Mutating a nanobody against a Bacillus group-specific protein

The target is a group-specific protein from Bacillus: MDKIVTTHVGLVNGKVHIFQMSLEEFLDKVVAADGCFREGLIRFNDILINPEHIVSVQQVSSVRTRRPSRMIE

The starting nanobody, numbered sequentially rather than by an antibody scheme: QVQLVESGGGLVQAGGSLRLSCAASGFKNKPLLEAWYRQAPGKEREWVAAIFTSGNTPKYADSVKGRFTISRDNAKNTVYLQMNSLKPEDTAVYYCYVLSRNYYWGQGTQVTVSA

Here is the predicted structure of the unmutated complex.
């Protein structure tokens, strides 16, 4: 059973970025050791995120369904 | 352990005002971000307003700028949404959202604006 976890990041300008990572992975990148948002732009592949423009972060999990084991026989 | 309790919803005529409250308890870490979302029937949940806890910086969706005001009472650990000049299109269930080391949603409070 494959579980796909994405983190949906909403920005103040209405744009939503979807990252293939968990909430914890995302927060590790945008939150500093002191528990505050990091200052400056944070790079995610081709995308730069300013943590001060974040208005929401949500984890979305889905399950990719495969043929049942009984059908594979 | 974490609780978000929304209140202040109701029925109001167009042009009227309501103030929503979101009382938070049980948090072990200081919130990073507190926000209000809304969801009208048959629509996706949409962001309305947010307050960035560091510096208490408010942010608004274009559709509510100038009409809605988000604020925080740190002593009461409560976030407010003052909604003025309400329109029928503001009719929705309004949800409180809090981001800290995890994120949390309130159960929602209904706001109905009649023409």

Every structure and binding outcome here comes from computation, not from experiment.

Phe52→Ile, in the binder's CDR2, is predicted to bind better than the starting design. Both side chains rest against target Phe37 and Glu52, so this spot can accept a branched aliphatic group in place of a ring. Elsewhere, binder Arg101 gains contact with target Leu27, and binder Trp105 hydrogen-bonds to target Gln58. The benefit may therefore come from a small resettling of the interface. This variant becomes the reference, the design that new mutations are made on and compared with.

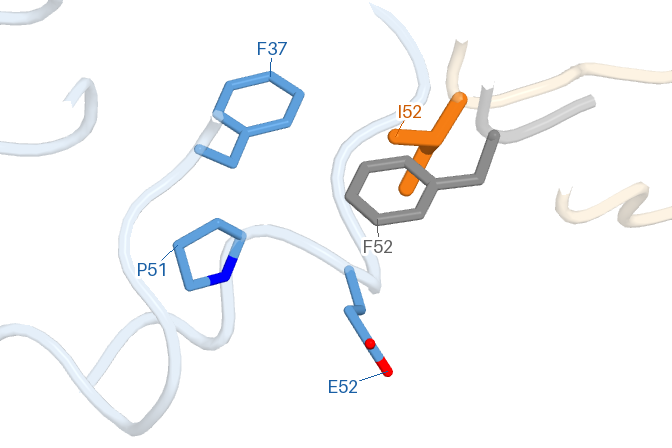
Phe52→Ile beside target Phe37, Pro51 and Glu52, with the old side chain in gray, the new one in orange and target residues in blue. Here and below, any dashes link polar atoms that lie close in one sampled model; the text counts only contacts that most of the models share.

Tyr103→Ser, in CDR3, underperforms the reference in silico. The tyrosine lies against target Leu23, Gln58 and Gln59 and hydrogen-bonds to the Gln59 backbone. Serine gives all that up for a hydrogen bond to the backbone of target Val57. In this setting the new bond apparently does not repay the lost packing, and Tyr103 stays.

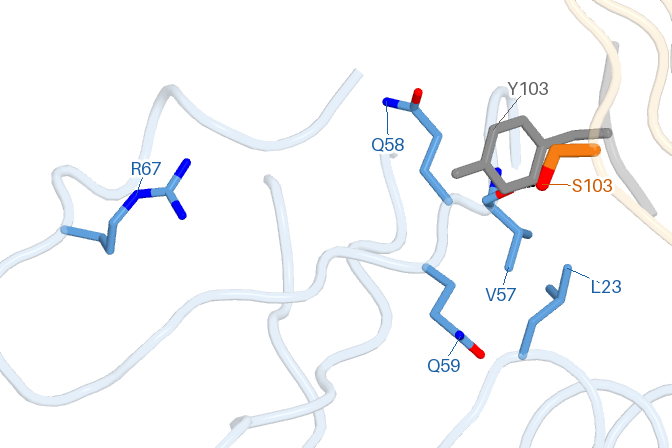
Tyr103→Ser with target Leu23, Val57, Gln58 and Gln59.

With Tyr103→Met, the binder is predicted to bind far more weakly, and no reliable docked arrangement emerges. Methionine has neither the flat ring of tyrosine nor the hydroxyl that tyrosine and serine share. That may be the problem, though there are no trustworthy new contacts to check it against. The reference is unchanged.

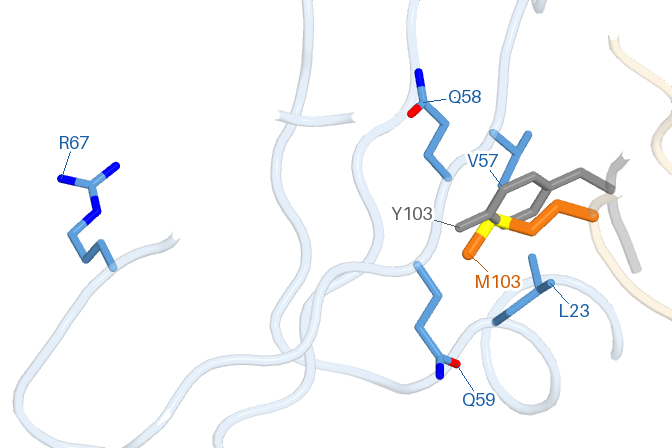
Tyr103→Met near target Leu23, Val57, Gln58 and Gln59.

Tyr104→Asp, also in CDR3, is expected to hurt badly, leaving the binder's placement uncertain. Tyr104 has no consistent contact with the target, so the contacts do not explain this. Perhaps its ring supports the loop in a way that a short, charged side chain cannot. The mutation is dropped.

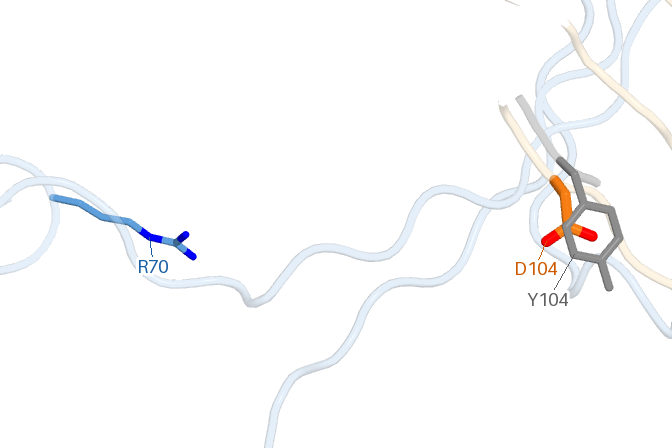
Tyr104→Asp with target Arg70.

Asn56→Gly, in CDR2, is predicted to bind about as well as the reference. Neither residue keeps a hold on the target. Binder Trp105 loses its packing and hydrogen bond with target Gln58 at no evident cost, which suggests that contact is dispensable. Asn56 is retained.

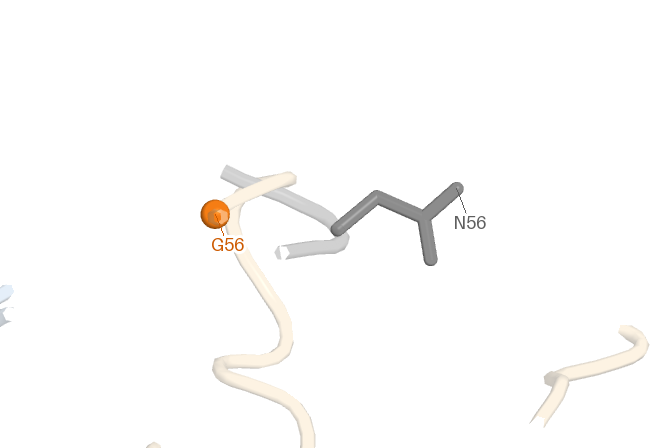
Asn56→Gly, with the old binder laid onto the new pose and no target residue close enough to draw.

Leu33→Ile in CDR1, together with Leu99→Val in CDR3, is predicted to bind worse. Ile33 keeps the leucine's contacts with target Ile54 and Val55 and adds Phe37. Val99 still touches target Val57, while binder Trp105 again leaves Gln58. Both mutations move the branch point closer to the backbone, and valine also removes a carbon, so a poorer hydrophobic fit is plausible. Neither can be singled out, and neither is kept.

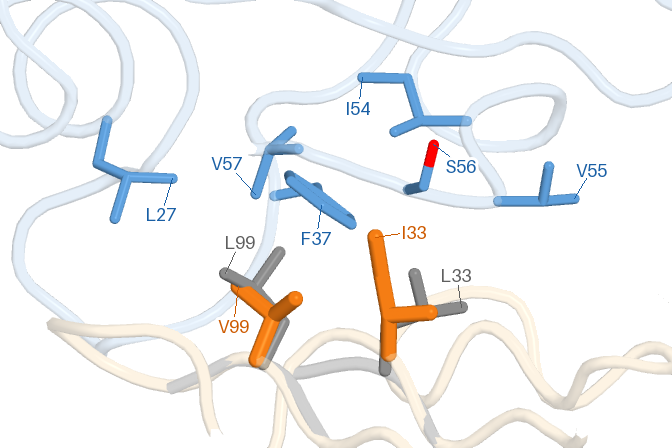
Leu33→Ile and Leu99→Val among target Leu27, Phe37, Ile54, Val55 and Val57.

Leu32→Ser in CDR1, combined with Ile52→Tyr, outperforms the reference in silico. Leu32 sits against target Val31, Cys36 and Phe37. Serine keeps only Phe37 from that group but hydrogen-bonds to the backbone of target Gly35. Tyr52 preserves the packing on target Phe37 and Glu52 and adds hydrogen bonds to the backbone of Glu52 and Ile54.

Around them, binder Leu33 reaches target Phe37, Thr53 reaches Cys36 and Leu99 reaches Leu27, while Trp105 lets go of Gln58. Target loops often leave backbone groups free to pair with a hydroxyl, which probably favors these substitutions, although their separate contributions are unknown. The pair is carried forward as the new reference.

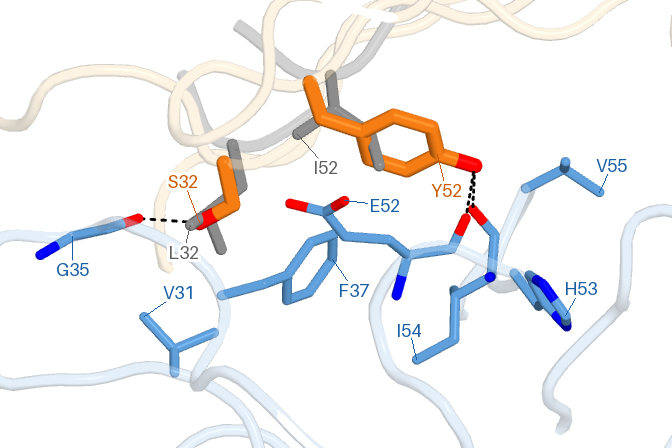
Leu32→Ser and Ile52→Tyr with target Val31, Gly35, Phe37, Glu52 and Ile54.

Leu99→Met with Tyr103→Val is predicted to bind much worse. Met99 touches the same target residues as leucine, namely Leu27, Phe37 and Val57. Val103 retains only target Leu23, losing Gln58, Gln59 and the backbone hydrogen bond.

The binder also shifts. Its Asn29 and Lys30 pick up contacts around target Ala33 and Asp34, but Ser32 loses its bond to Gly35, Tyr52 loses its bond to Glu52, and Trp47 leaves Val12. Weaker anchoring by CDR3 may be disturbing the whole interface, though either mutation could be responsible. The reference stands.

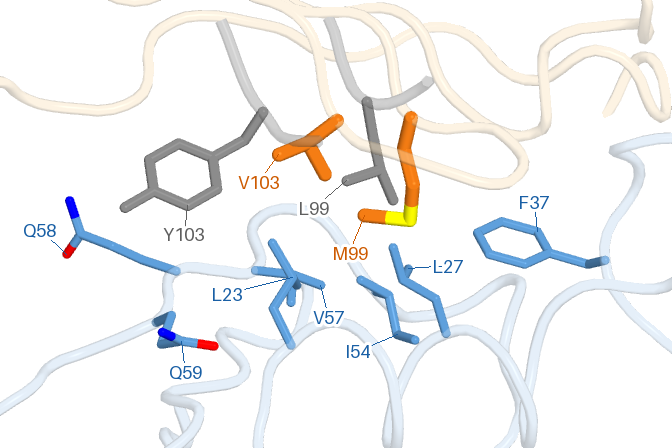
Leu99→Met and Tyr103→Val with target Leu23, Leu27, Phe37, Val57, Gln58 and Gln59.

Tyr97→Met, at the base of CDR3, underperforms heavily in silico and yields no dependable complex. Tyr97 lies over target Ser56 and hydrogen-bonds to the backbone of Val57, both in a strand. Methionine cannot supply the rigid ring or the hydroxyl, so this looks like the loss of an anchor. Tyr97 stays.

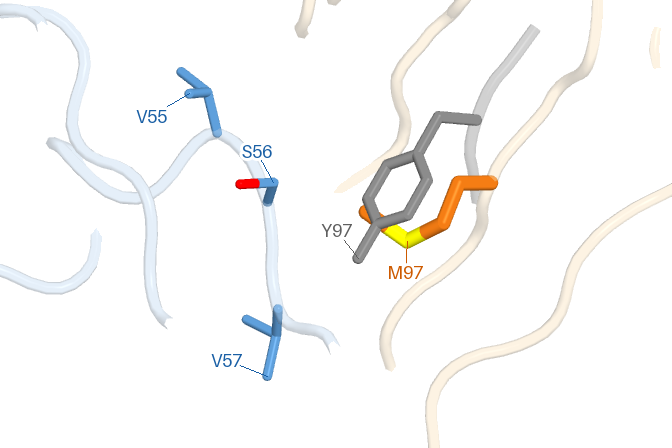
Tyr97→Met beside target Val55, Ser56 and Val57.

Pro31→Ile plus Leu33→Asn, both in CDR1, is expected to hurt severely, and the binder no longer docks convincingly. Pro31 only grazes target Gly35, whereas Leu33 sits against Phe37, Ile54 and Val55. Placing a polar amide on that hydrophobic patch is the likelier cause, but this variant alone cannot establish it. The pair is discarded.

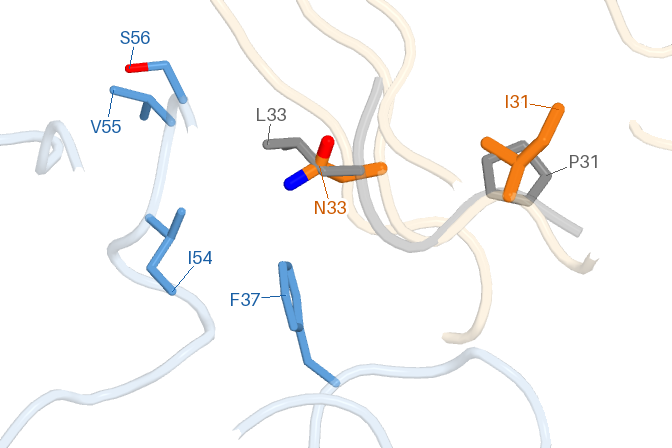
Pro31→Ile and Leu33→Asn, laid onto the earlier design's pose, with target Phe37, Ile54 and Val55.

A variant carrying Ser32→Pro and Tyr52→Phe is predicted to bind far more weakly. Pro32 touches target Gly35, Cys36 and Phe37, and Phe52 still meets target Phe37 and Glu52. What disappears is the hydrogen bonding to the backbone of Gly35, Glu52 and Ile54. Removing both hydroxyls while keeping the packing supports the idea that those bonds matter, although proline may also strain CDR1. Ser32 and Tyr52 remain.

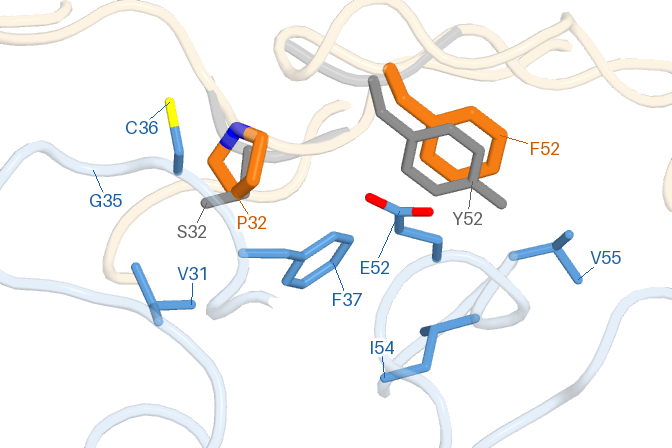
Ser32→Pro and Tyr52→Phe with target Gly35, Cys36, Phe37, Glu52 and Ile54.

For Ser54→Tyr, in CDR2, the prediction is much worse binding. Serine touches target Cys36, and tyrosine keeps that contact while extending to Glu39. Since no contact is lost, the cause is unclear. The large ring may fit awkwardly or shield the glutamate from water. The reference keeps its serine.

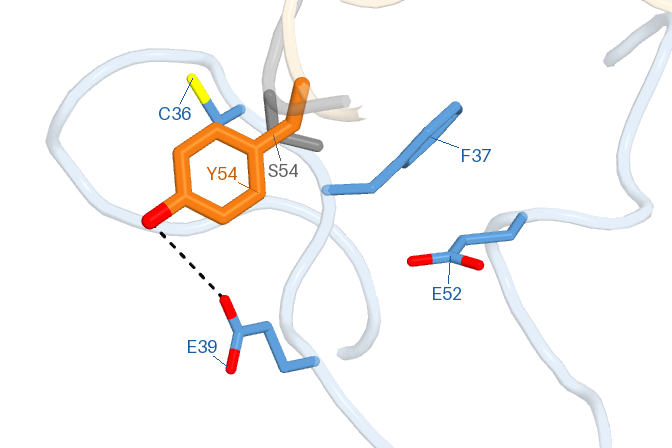
Ser54→Tyr near target Cys36, Phe37 and Glu39.

Tyr97→Thr with Leu99→Val falls far short of the reference in silico, with no credible binding arrangement. Threonine has a hydroxyl but is probably too short to reproduce the tyrosine's bond to target Val57. Valine likewise has less reach toward target Leu27, Phe37 and Val57 than leucine. The result fits the earlier sensitivity at both positions, and neither mutation is adopted.

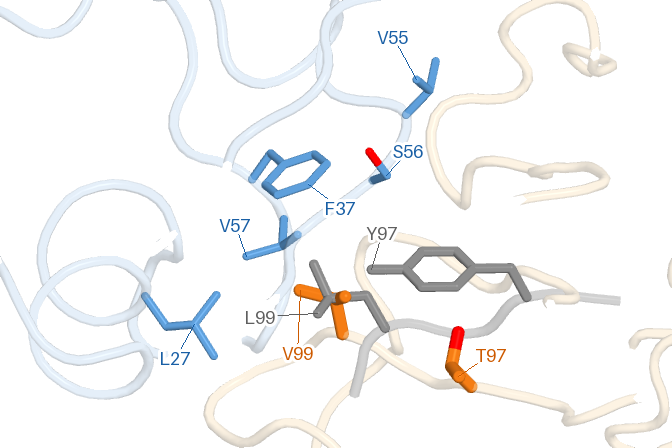
Tyr97→Thr and Leu99→Val with target Leu27, Phe37, Ser56 and Val57.

Arg101→Val, in CDR3, is expected to hurt binding. Arginine suits the target helix here, lying against Leu27 while its charged tip forms a salt bridge with Asp28. Valine cannot make that bridge and only brushes Leu23 and Leu27. Binder Tyr52 and Thr53 also lose their packing on target Glu52 and Cys36, respectively. Both length and charge seem useful, and Arg101 is kept.

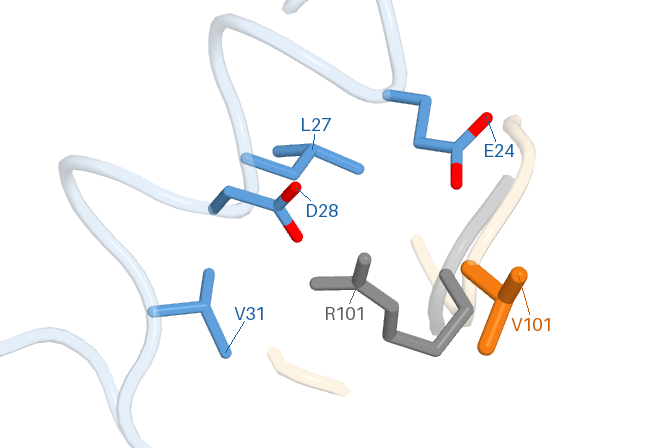
Arg101→Val beside target Glu24, Leu27, Asp28 and Val31.

Leu99→Phe is predicted to bind much more weakly. The ring keeps the leucine's contacts with target Leu27, Phe37 and Val57 and adds Leu23, but binder Arg101 loses its salt bridge to target Asp28. The extra bulk probably displaces the neighboring part of CDR3, so more hydrophobic contact comes at a price. The reference does not change.

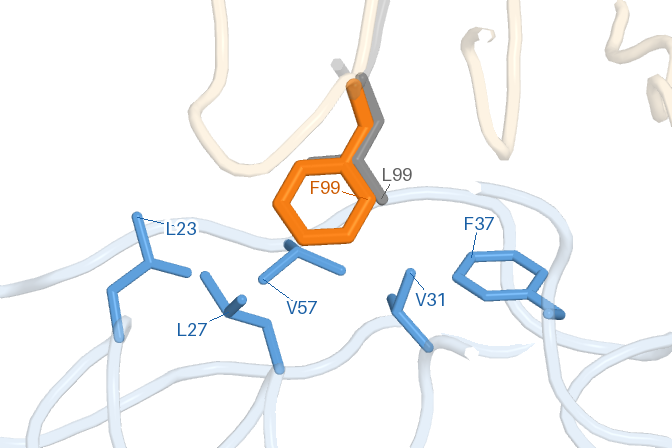
Leu99→Phe among target Leu23, Leu27, Phe37 and Val57.

Leu99→Ile together with Tyr103→Ser is predicted to bind more tightly. Ile99 holds on to target Leu27 and Val57 and, in this model, trades Phe37 for Ser56. Ser103 again exchanges the tyrosine's contacts with target Leu23, Gln58 and Gln59 for a hydrogen bond to the Val57 backbone.

That same serine was unfavorable earlier, so its effect seems to depend on context. Isoleucine and serine may fit the target strand well together, but binder positions 32 and 52 have also changed since then, and Ile99 is not tested alone. Both mutations enter the reference.

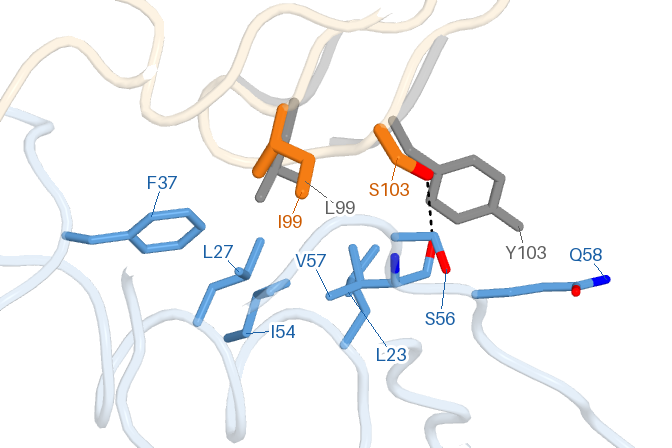
Leu99→Ile and Tyr103→Ser with target Leu23, Leu27, Phe37, Ser56, Val57 and Gln58.

Pro31→Ile on its own is expected to help. Like proline, isoleucine only skims target Gly35, and the contact gained is elsewhere, between binder Arg101 and target Leu27. Local contacts do not explain the gain, though replacing proline may let CDR1 settle more comfortably. The result also points toward Leu33→Asn as the trouble in the earlier pairing. Ile31 joins the reference.

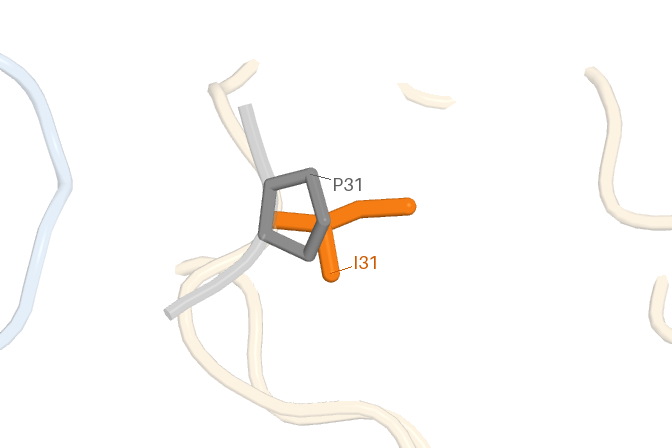
Pro31→Ile, with no target residue close enough to draw.

Thr57→Val in CDR2, paired with Asn102→Arg in CDR3, is predicted to bind far worse. Binder position 57 has no persistent target contact either way, and both residues at 102 make only glancing contact with target Leu23 and Leu27. Binder Arg101 loses its packing on Leu27. A second arginine might unsettle its neighbor, but the contacts hardly account for so large a drop. Neither mutation is kept.

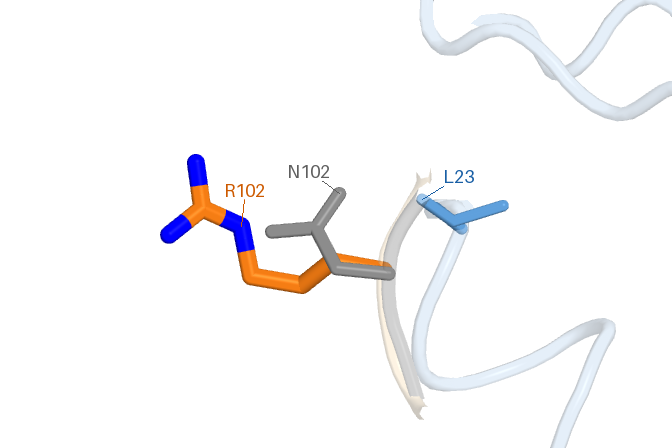
Asn102→Arg beside target Leu23.

The best design overall carries Pro31→Ile, Leu32→Ser, Phe52→Tyr, Leu99→Ile and Tyr103→Ser. It is predicted to bind far better than the starting nanobody, and its interface is modelled with confidence.

Its sequence is: QVQLVESGGGLVQAGGSLRLSCAASGFKNKISLEAWYRQAPGKEREWVAAIYTSGNTPKYADSVKGRFTISRDNAKNTVYLQMNSLKPEDTAVYYCYVISRNSYWGQGTQVTVSA

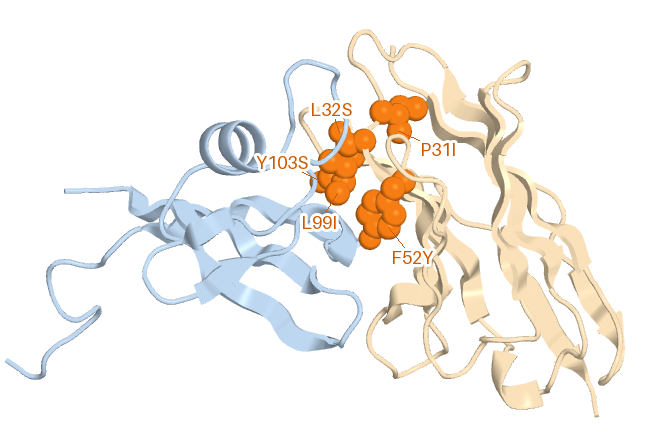
The whole final complex, with the target in pale blue, the binder in pale orange and side chains that differ from the start as orange spheres.

The predictions favor a binder that covers this target's hydrophobic surface and hydrogen-bonds to the backbone around it. Binder Tyr97 appears to be a key anchor at target Ser56 and Val57. Ser32 bonds to target Gly35, and Tyr52 to target Glu52 and Ile54, while both touch Phe37. Position 103 is best served by a hydroxyl-bearing residue, with tyrosine favored early and serine working alongside Ile99 in the later background.

Medium-sized aliphatic side chains are favored at binder positions 33 and 99, where Leu33 meets target Phe37 and Ile99 ends up against Phe37, Ser56 and Val57. Arg101 supplies the length and positive charge that suit target Leu27 and Asp28, and isoleucine is preferred to proline at 31. In the framework, which was never varied, binder Tyr37 bonds to the backbone of target Val55, and Trp47 covers Val12 and Val55.

The models argue against bulky rings at binder positions 54 and 99, methionine at 97 or 103, valine at 101, and removing the hydroxyls at 32 and 52 together. A polar residue at 33 is probably unfavorable too. Residues with little target contact also call for care, as the predicted cost of aspartate at 104 shows.